Client: My target is the chemotaxis protein CheW from Planctomycetota: MQAVLEQKRKSDISTGSSHEGKYLTFVLCGEEYGIEILKVREIIGIMNITPVPQTPGHIKGVINLRGKVIPVIDLRSKFGFQEATHTKETCIIVVEVQHILTGVIVDTVSEVLDVNAEELEASPHFGNGVNTEMFLGMAKIKDKVKILLDIDKVLGTEDISAVESLAS

The starting minibinder has 71 residues: QYFWYFRLDKEGYKENRELFKEFEEKGEEALLEYFKKKNGEDLDKQGFKAFKIMYDNYKRYLEEEEEEEEQ

Predicted starting complex, target first:
Amino acid sequence: MQAVLEQKRKSDISTGSSHEGKYLTFVLCGEEYGIEILKVREIIGIMNITPVPQTPGHIKGVINLRGKVIPVIDLRSKFGFQEATHTKETCIIVVEVQHILTGVIVDTVSEVLDVNAEELEASPHFGNGVNTEMFLGMAKIKDKVKILLDIDKVLGTEDISAVESLAS
Amino acid sequence: QYFWYFRLDKEGYKENRELFKEFEEKGEEALLEYFKKKNGEDLDKQGFKAFKIMYDNYKRYLEEEEEEEEQ
Repeated sequence: MQAVLEQKRKSDISTGSSHEGKYLTFVLCGEEYGIEILKVREIIGIMNITPVPQTPGHIKGVINLRGKVIPVIDLRSKFGFQEATHTKETCIIVVEVQHILTGVIVDTVSEVLDVNAEELEASPHFGNGVNTEMFLGMAKIKDKVKILLDIDKVLGTEDISAVESLAS
Repeated sequence: QYFWYFRLDKEGYKENRELFKEFEEKGEEALLEYFKKKNGEDLDKQGFKAFKIMYDNYKRYLEEEEEEEEQ
């Protein structure tokens, strides 16, 4: 008793240890998401965004953050959700992605969540039409699922090039 | 126009030392009154969520420093 138990334990260890840790959780379109807290530099309330012409629709423009020009991305638009009017709950999460400070607009922030190996599940596979590269996995906590994002992958190569040209 | 910001680093923790003290000693209502007195504007529900996120991360930072000093 039992080679089966040993095989399952090895599988669980390999899967679970990759993505456990601390996440900042937030909401887009009624669903909760998380990004690694170590990637987050600031949380700010929504502010006026200076549009920049000829950028993809999900790149909303720039903000001036204490003298720095920070490009800002609308995550609803990036994920193909319908854009929403900003509210008093709308936030900009400032992340560092490949050494570039980038603001991401979210509907609201929630909390810092500790995600243990037991709470991690592998990313769902929806077929080849879904870009699964941007998901670290899913956290299942008390029958609620939170989608864990790899923020470095959420911004594709084309987005990185665009935000680099806007950043100062 | 909403304009609050909370940094998740040592400098942000220093800038908000008095807010942390007010919150720890007297709770949320006192923090909100202190914030309004100091900044001239209310800290709304979302701003308080962001403050709480920063505060919780600050407490974890302090716990890590204490563990290092014990070595």

Where does it sit?

Consultant: Its first strand runs alongside target residues R41 to G45, with binder W4, F6 and L8 making backbone hydrogen bonds to target G45, I43 and R41, respectively. Its third helix lies across the neighboring surface, from target E89 over I43 and V112 to K22. The structures are models, and every effect on binding discussed here comes from computation rather than measurement.

Client: Call the best design so far the template. The first candidate is Q1R+F6N+L8P. Binder Q1 grazes target N48, F6 pairs with target I43, and L8 rests against target I37 and I43.

Consultant: Predicted binding is reduced, and no reliable binding position emerges. Proline lacks an amide hydrogen and could disturb the pairing with target R41, but the three substitutions cannot be separated.

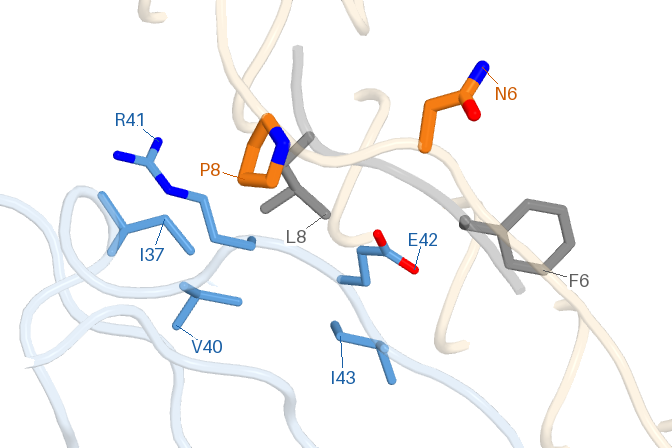
Binder L8P and F6N near target I37, R41 and I43, with old side chains gray, new ones orange and target residues blue. Dashes in these pictures mark polar contacts in a single prediction; some don't hold up in repeat predictions, and the text doesn't count them.

Client: What about F6N+K49Y? Binder F6 meets target I43 through its backbone, while K49 only brushes target T108 and V109.

Consultant: It ranks far worse, and its placement is uncertain. Asparagine could make the same backbone bond, but it favors strands less than phenylalanine and may support the fold poorly. The tyrosine could also contribute.

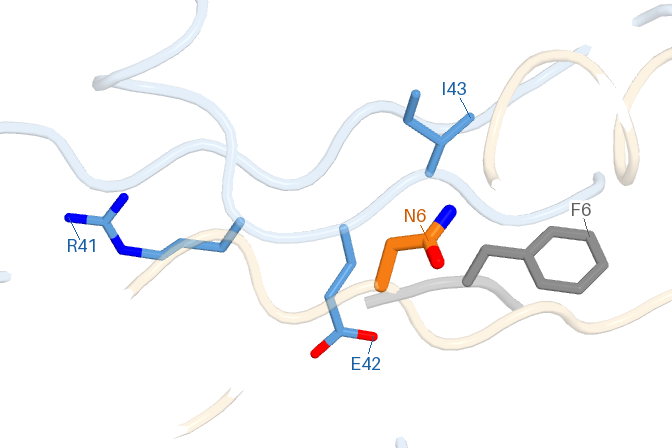
Binder F6N beside target R41, E42 and I43.

Client: Next is Q46Y+R60Y. Binder Q46 touches target C91 and hydrogen bonds to T108 and the E89 backbone. Binder R60 lies against target K22 and V112 and forms a salt bridge with D114.

Consultant: The predicted effect is negative. Binder Y46 contacts target K88 and E89, and Y60 contacts target K22, but neither ring replaces the polar bonds. Binder L8 also loses target I37, and A50 loses target I43, suggesting a looser hydrophobic fit.

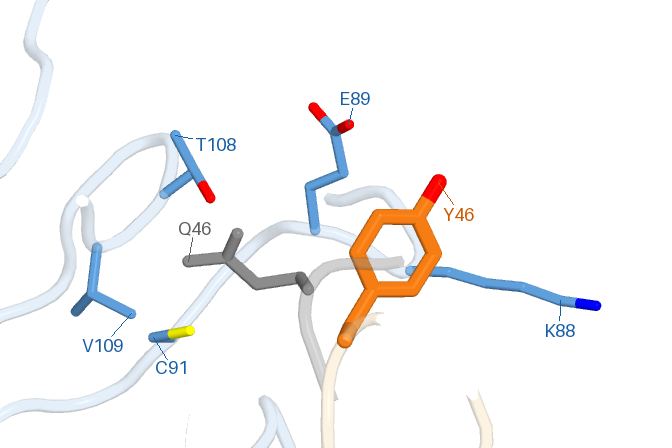
Binder Q46Y with target K88, E89, C91 and T108.

Client: And W4H+L8D? Binder W4 covers target I43, I44, G45 and C91, and L8 sits against target I37 and I43.

Consultant: This is expected to reduce affinity greatly, and the complex has no dependable arrangement. Both substitutions remove hydrophobic surface, and a charged aspartate probably suits the two target isoleucines poorly.

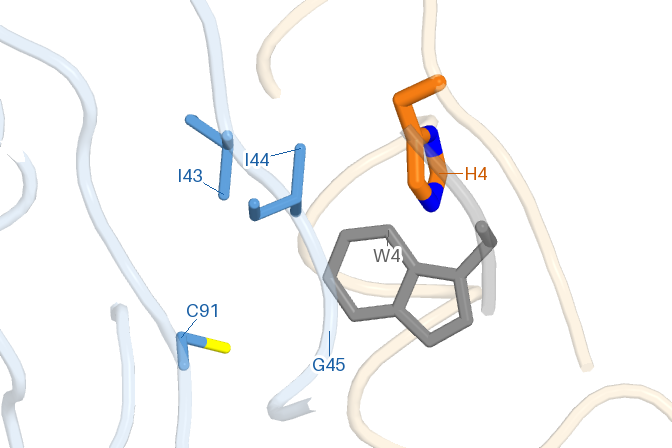
Binder W4H, overlaid on the template's pose, near target I43, I44, G45 and C91.

Client: How does Y5T+F35L+Q46A fare? Binder Y5 leans on target I44 and R66, F35 has no lasting target contact, and Q46 bonds to target E89 and T108.

Consultant: Predicted binding is improved, so this becomes the template. Binder T5 keeps target I44 and hydrogen bonds to target E42, while A46 touches target E89 without the old bonds. Binder L35 stays off the interface. Threonine favors strands and alanine favors helices, so each may steady its own segment, though neither is tested alone.

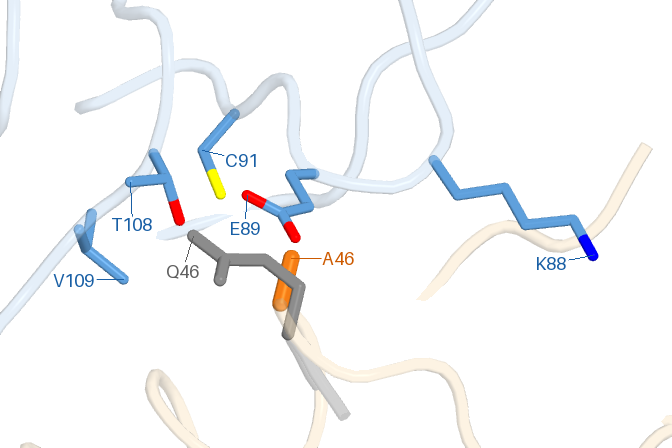
Binder Q46A with target E89, C91 and T108.

Client: Consider W4P+R60K. Binder W4 pairs with the backbone of target G45, and R60 engages target K22, V112 and D114.

Consultant: The candidate ranks far worse and cannot be placed with confidence. Proline cannot donate a backbone hydrogen bond, so broken strand pairing is a plausible cause, with the lysine's share unknown.

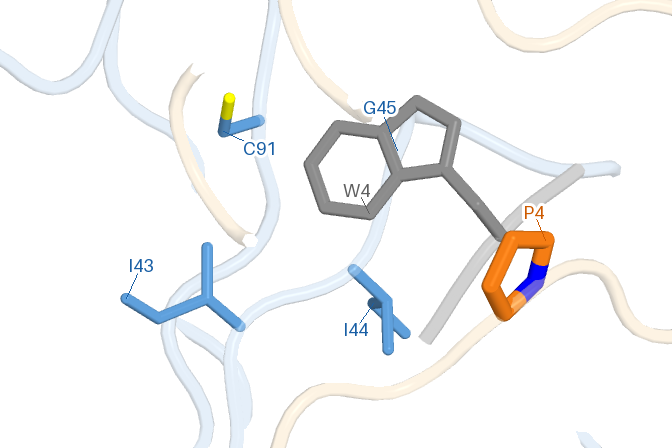
Binder W4P beside target I43, I44, G45 and C91.

Client: What happens with F3P+W4Y? Binder F3, in the loop before the strand, touches target M47, and W4 spans target I43 to G45 and C91.

Consultant: The predicted effect is positive, and both substitutions carry forward. Binder P3 contacts target G45 and M47. Binder Y4 gives up target C91 but keeps the other contacts and the backbone bond, while T5 loses its bond to target E42. Proline may stiffen the loop here while tyrosine preserves the pairing.

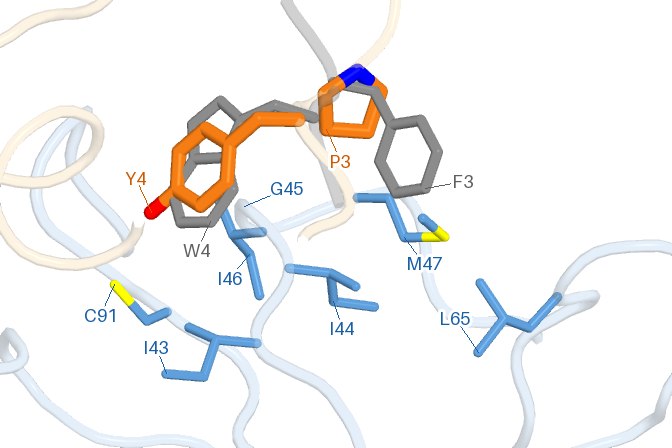
Binder W4Y and F3P along target I43 to M47, with C91 nearby.

Client: Now take D44Y+A46Q. Binder D44 hardly reaches target K88, and A46 rests on target E89.

Consultant: It ranks worse. Binder Y44 finds no stable partner, although Q46 recovers its bonds to target E89 and T108, and binder D42 gains a salt bridge with target K88. The contacts do not explain the decline.

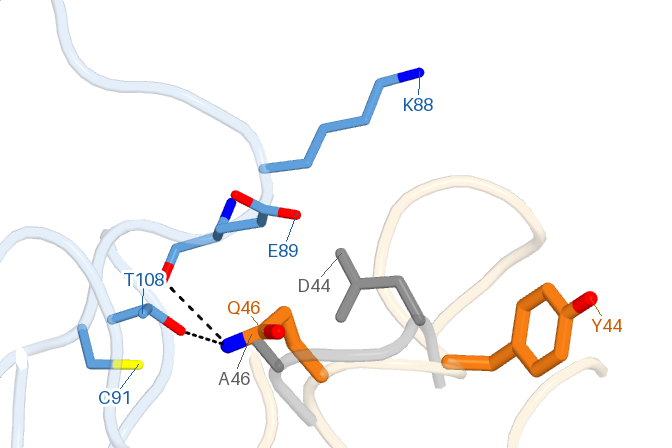
Binder A46Q and D44Y near target K88, E89 and T108.

Client: What of D9T+G47A+R60L? Binder D9 and G47 have no consistent target contact, and R60 now touches only target K22.

Consultant: This is expected to enhance affinity and becomes the template. Binder L60 keeps target K22, T9 skims target R41, and A47 stays out of contact. Elsewhere, binder L43 meets target K88, and K49 gains a salt bridge to target E89 and a hydrogen bond to T108, though a few contacts along the strand slip. Removing a positive charge beside the target's lysine may help, as may replacing a flexible glycine within a helix.

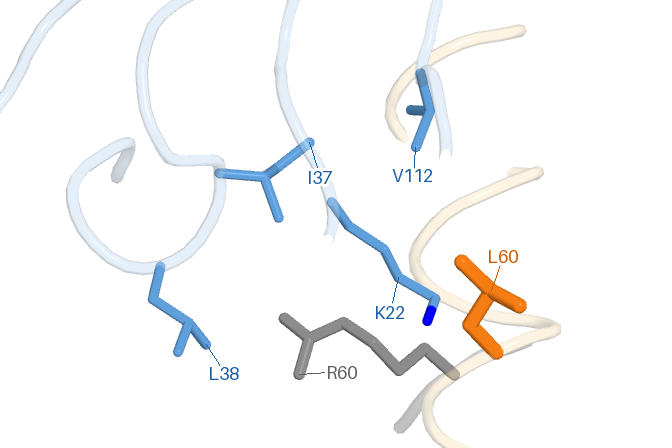
Binder R60L with target K22, I37, L38 and V112.

Client: And F6L+L8I+K49I? Binder F6 and L8 pair with target I43 and R41, the L8 side chain meets target I37 and I43, and K49 bonds to target E89 and T108.

Consultant: Predicted binding is sharply reduced, and the binder shifts. Its I49 lies against target I43 and V109 to E111, but positions 4 and 6 lose their backbone bonds. Binder I8 holds target R41 while leaving both isoleucines. The new helix contacts apparently cannot make up for a partly unpaired strand.

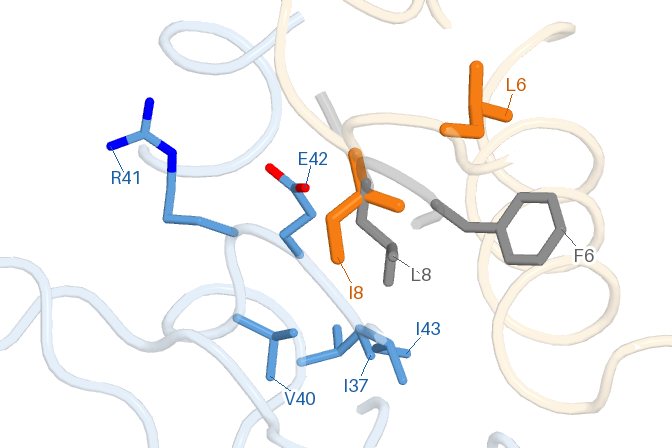
Binder L8I and F6L beside target I37 and V40 to I43.

Client: How about R7Y+K49N+A50W? Binder R7 touches target E42 near the positive R66, K49 bridges to target E89, and A50 sits against target I43.

Consultant: The predicted effect is strongly negative, with no trustworthy pose to inspect. Tryptophan may be too large where alanine lets the helix approach target I43, but that is an inference from a triple change.

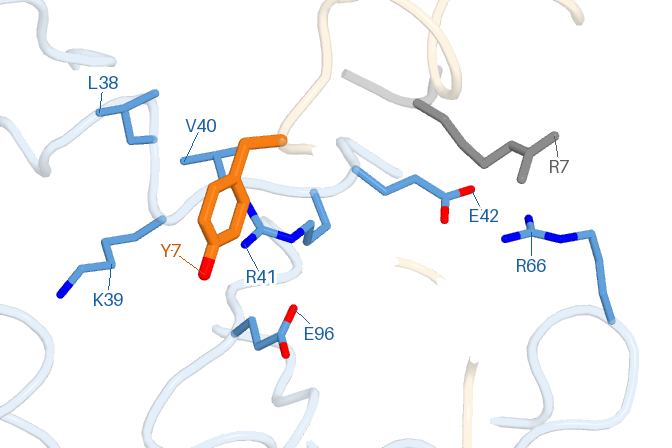
Binder R7Y, overlaid on the template's pose, near target R41, E42 and R66.

Client: Then there is Y4M+A46L. Binder Y4 lies over target I44 and G45, while A46 lightly touches target K88 and E89.

Consultant: That ranks far worse. Binder M4 retains the backbone bond but loses the ring's packing, while L46 contacts target E89 and C91. A flat aromatic ring may cover the target's glycine better than flexible methionine does, and extra bulk at binder position 46 could also cost something.

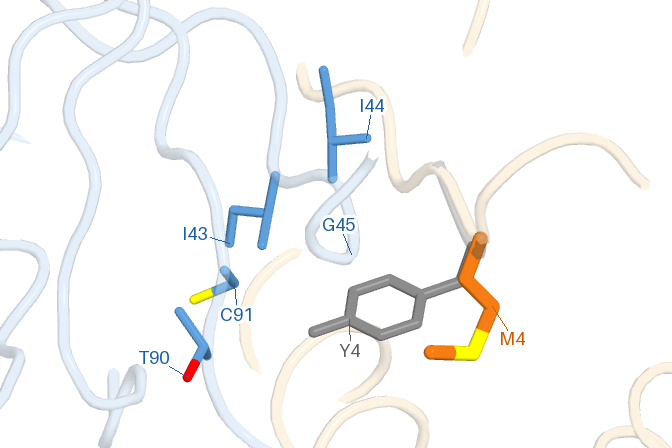
Binder Y4M with target I43, I44, G45 and C91.

Client: What does R7E+K49N do? Binder R7 again lies by target E42 and R66, and K49 bonds to target E89 and T108.

Consultant: Predicted binding is essentially unchanged, so the template stays. Binder E7 forms a salt bridge with target R66 but sits against the negative E42, trading one repulsion for another. Binder N49 switches to target V109 and S110, bonding to the V109 backbone. Gains and losses may cancel.

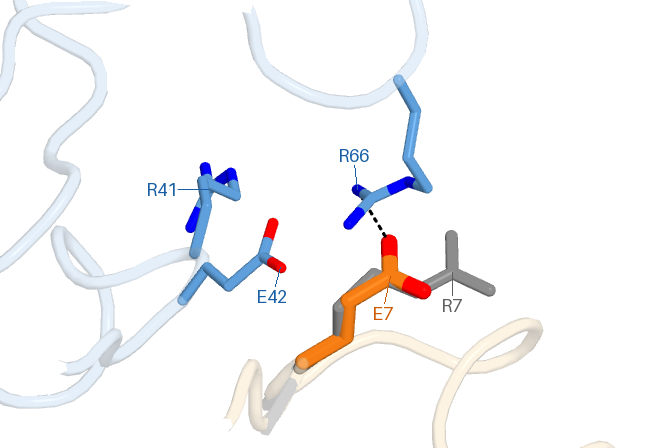
Binder R7E with target R41, E42 and R66.

Client: And L8E+D56P? Binder L8 contacts target I37 and I43, and D56, in the third helix, contacts target V112.

Consultant: Expected affinity is greatly reduced, and the binder's position is unresolved. Glutamate brings charge to a hydrophobic patch, and proline can kink a helix, so either could be responsible.

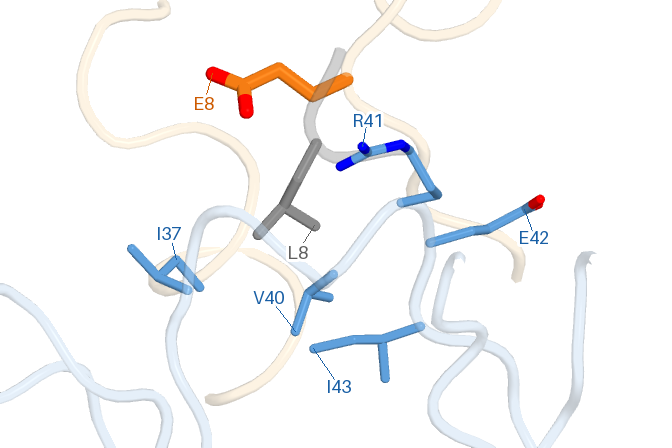
Binder L8E near target I37, V40, R41 and I43.

Client: Consider Y4I+T5I+I53Y. Binder Y4 covers target I44 and G45, T5 touches target I44, and I53 nestles among target L24, I43 and V109 to V112.

Consultant: It ranks far worse, with no convincing arrangement of the chains. Tyrosine may overfill the space around binder position 53, although the lost ring at position 4 is another possible cause.

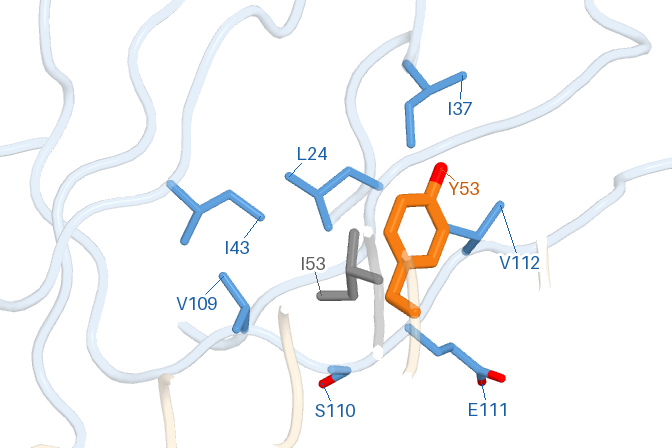
Binder I53Y, overlaid on the template's pose, among target L24, I43 and V109 to V112.

Client: What about T5Y+T9D, which restores two starting residues? Binder T5 touches target I44, and T9 just reaches target R41.

Consultant: The predicted effect is large and negative. Binder Y5 contacts target I44 and L65, and D9 has no regular partner. In the helix, binder L43 loses target K88, and K49 loses its bonds to target E89 and T108. These substitutions may alter how the helix sits, but their separate effects are unknown.

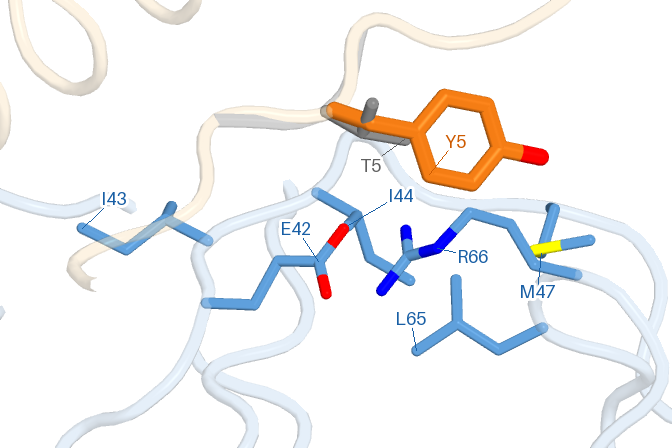
Binder T5Y with target E42, I44, L65 and R66.

Client: How does Y2P+L31V compare? Neither binder residue keeps a steady hold on the target.

Consultant: Predicted binding is improved, making this the template. Binder P2 settles against target I44, M47 and L65, while V31 remains away from the interface and I53 loses target S110. The compact proline ring probably suits this hydrophobic patch, though valine could act through the fold.

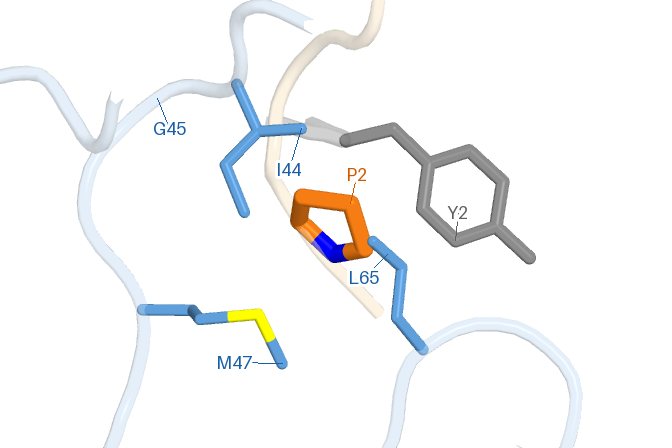
Binder Y2P near target I44, M47 and L65, with the old binder overlaid on the new pose.

Client: And P2Y+A46T+L60W? Binder P2 occupies that patch, A46 touches target E89, and L60 touches target K22.

Consultant: This is expected to reduce affinity. Binder Y2 leaves the patch, T46 keeps target E89, and W60 adds target L38. The binder also loses its T5 bond to target E42, its L43 contact with target K88 and its K49 bridge to target E89. That fits a useful role for P2 without isolating it.

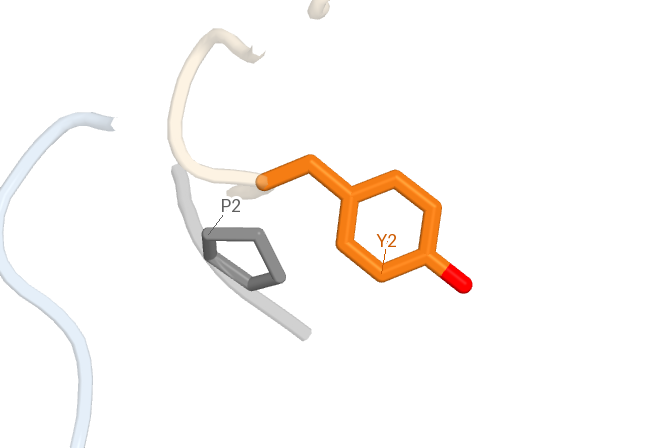
Binder P2Y, with the old binder overlaid on the new pose and no target residue near enough to draw.

Client: Which design comes out best overall?

Consultant: The template carrying Y2P+F3P+W4Y+Y5T+D9T+L31V+F35L+Q46A+G47A+R60L ranks far better than the start, and its interface is predicted with confidence. Its sequence is: QPPYTFRLTKEGYKENRELFKEFEEKGEEAVLEYLKKKNGEDLDKAAFKAFKIMYDNYKLYLEEEEEEEEQ

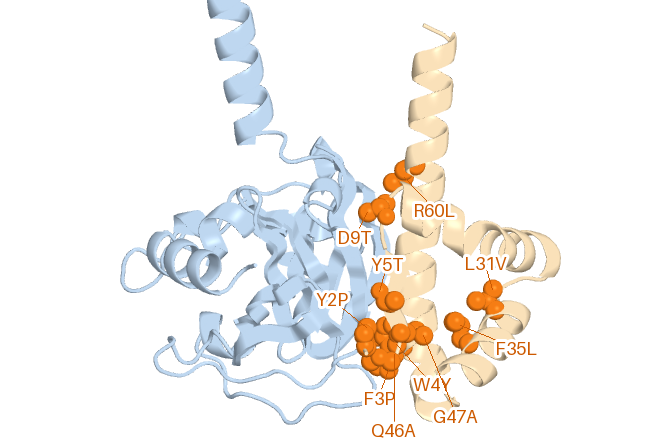
The final complex, with the target pale blue, the binder pale orange and side chains that differ from the start as orange spheres.

Client: So what does this target want from a binder?

Consultant: The predictions favor a strand that pairs with target G45, I43 and R41 through binder positions 4, 6 and 8. The preferred combination has an aromatic ring at 4, threonine at 5, phenylalanine at 6 and leucine at 8, the last against target I37, V40 and I43. Prolines at binder positions 2 and 3 extend the interface toward target M47 and L65. Binder position 7 faces mixed charges and appears to accept either sign.

On the binder's helix, they favor small residues at 46 and 50, isoleucine at 53 against target L24, I43 and V112, and leucine at 60 beside target K22. Binder position 49 appears to suit a polar side chain, such as lysine reaching target E89.

Because substitutions come in groups, these preferences are inferences. The predictions argue against proline in the paired segment or within the contacting helix, negative charge at binder position 8, and added bulk at 46, 50 or 53. They also caution against accepting new side-chain contacts at the expense of backbone pairing.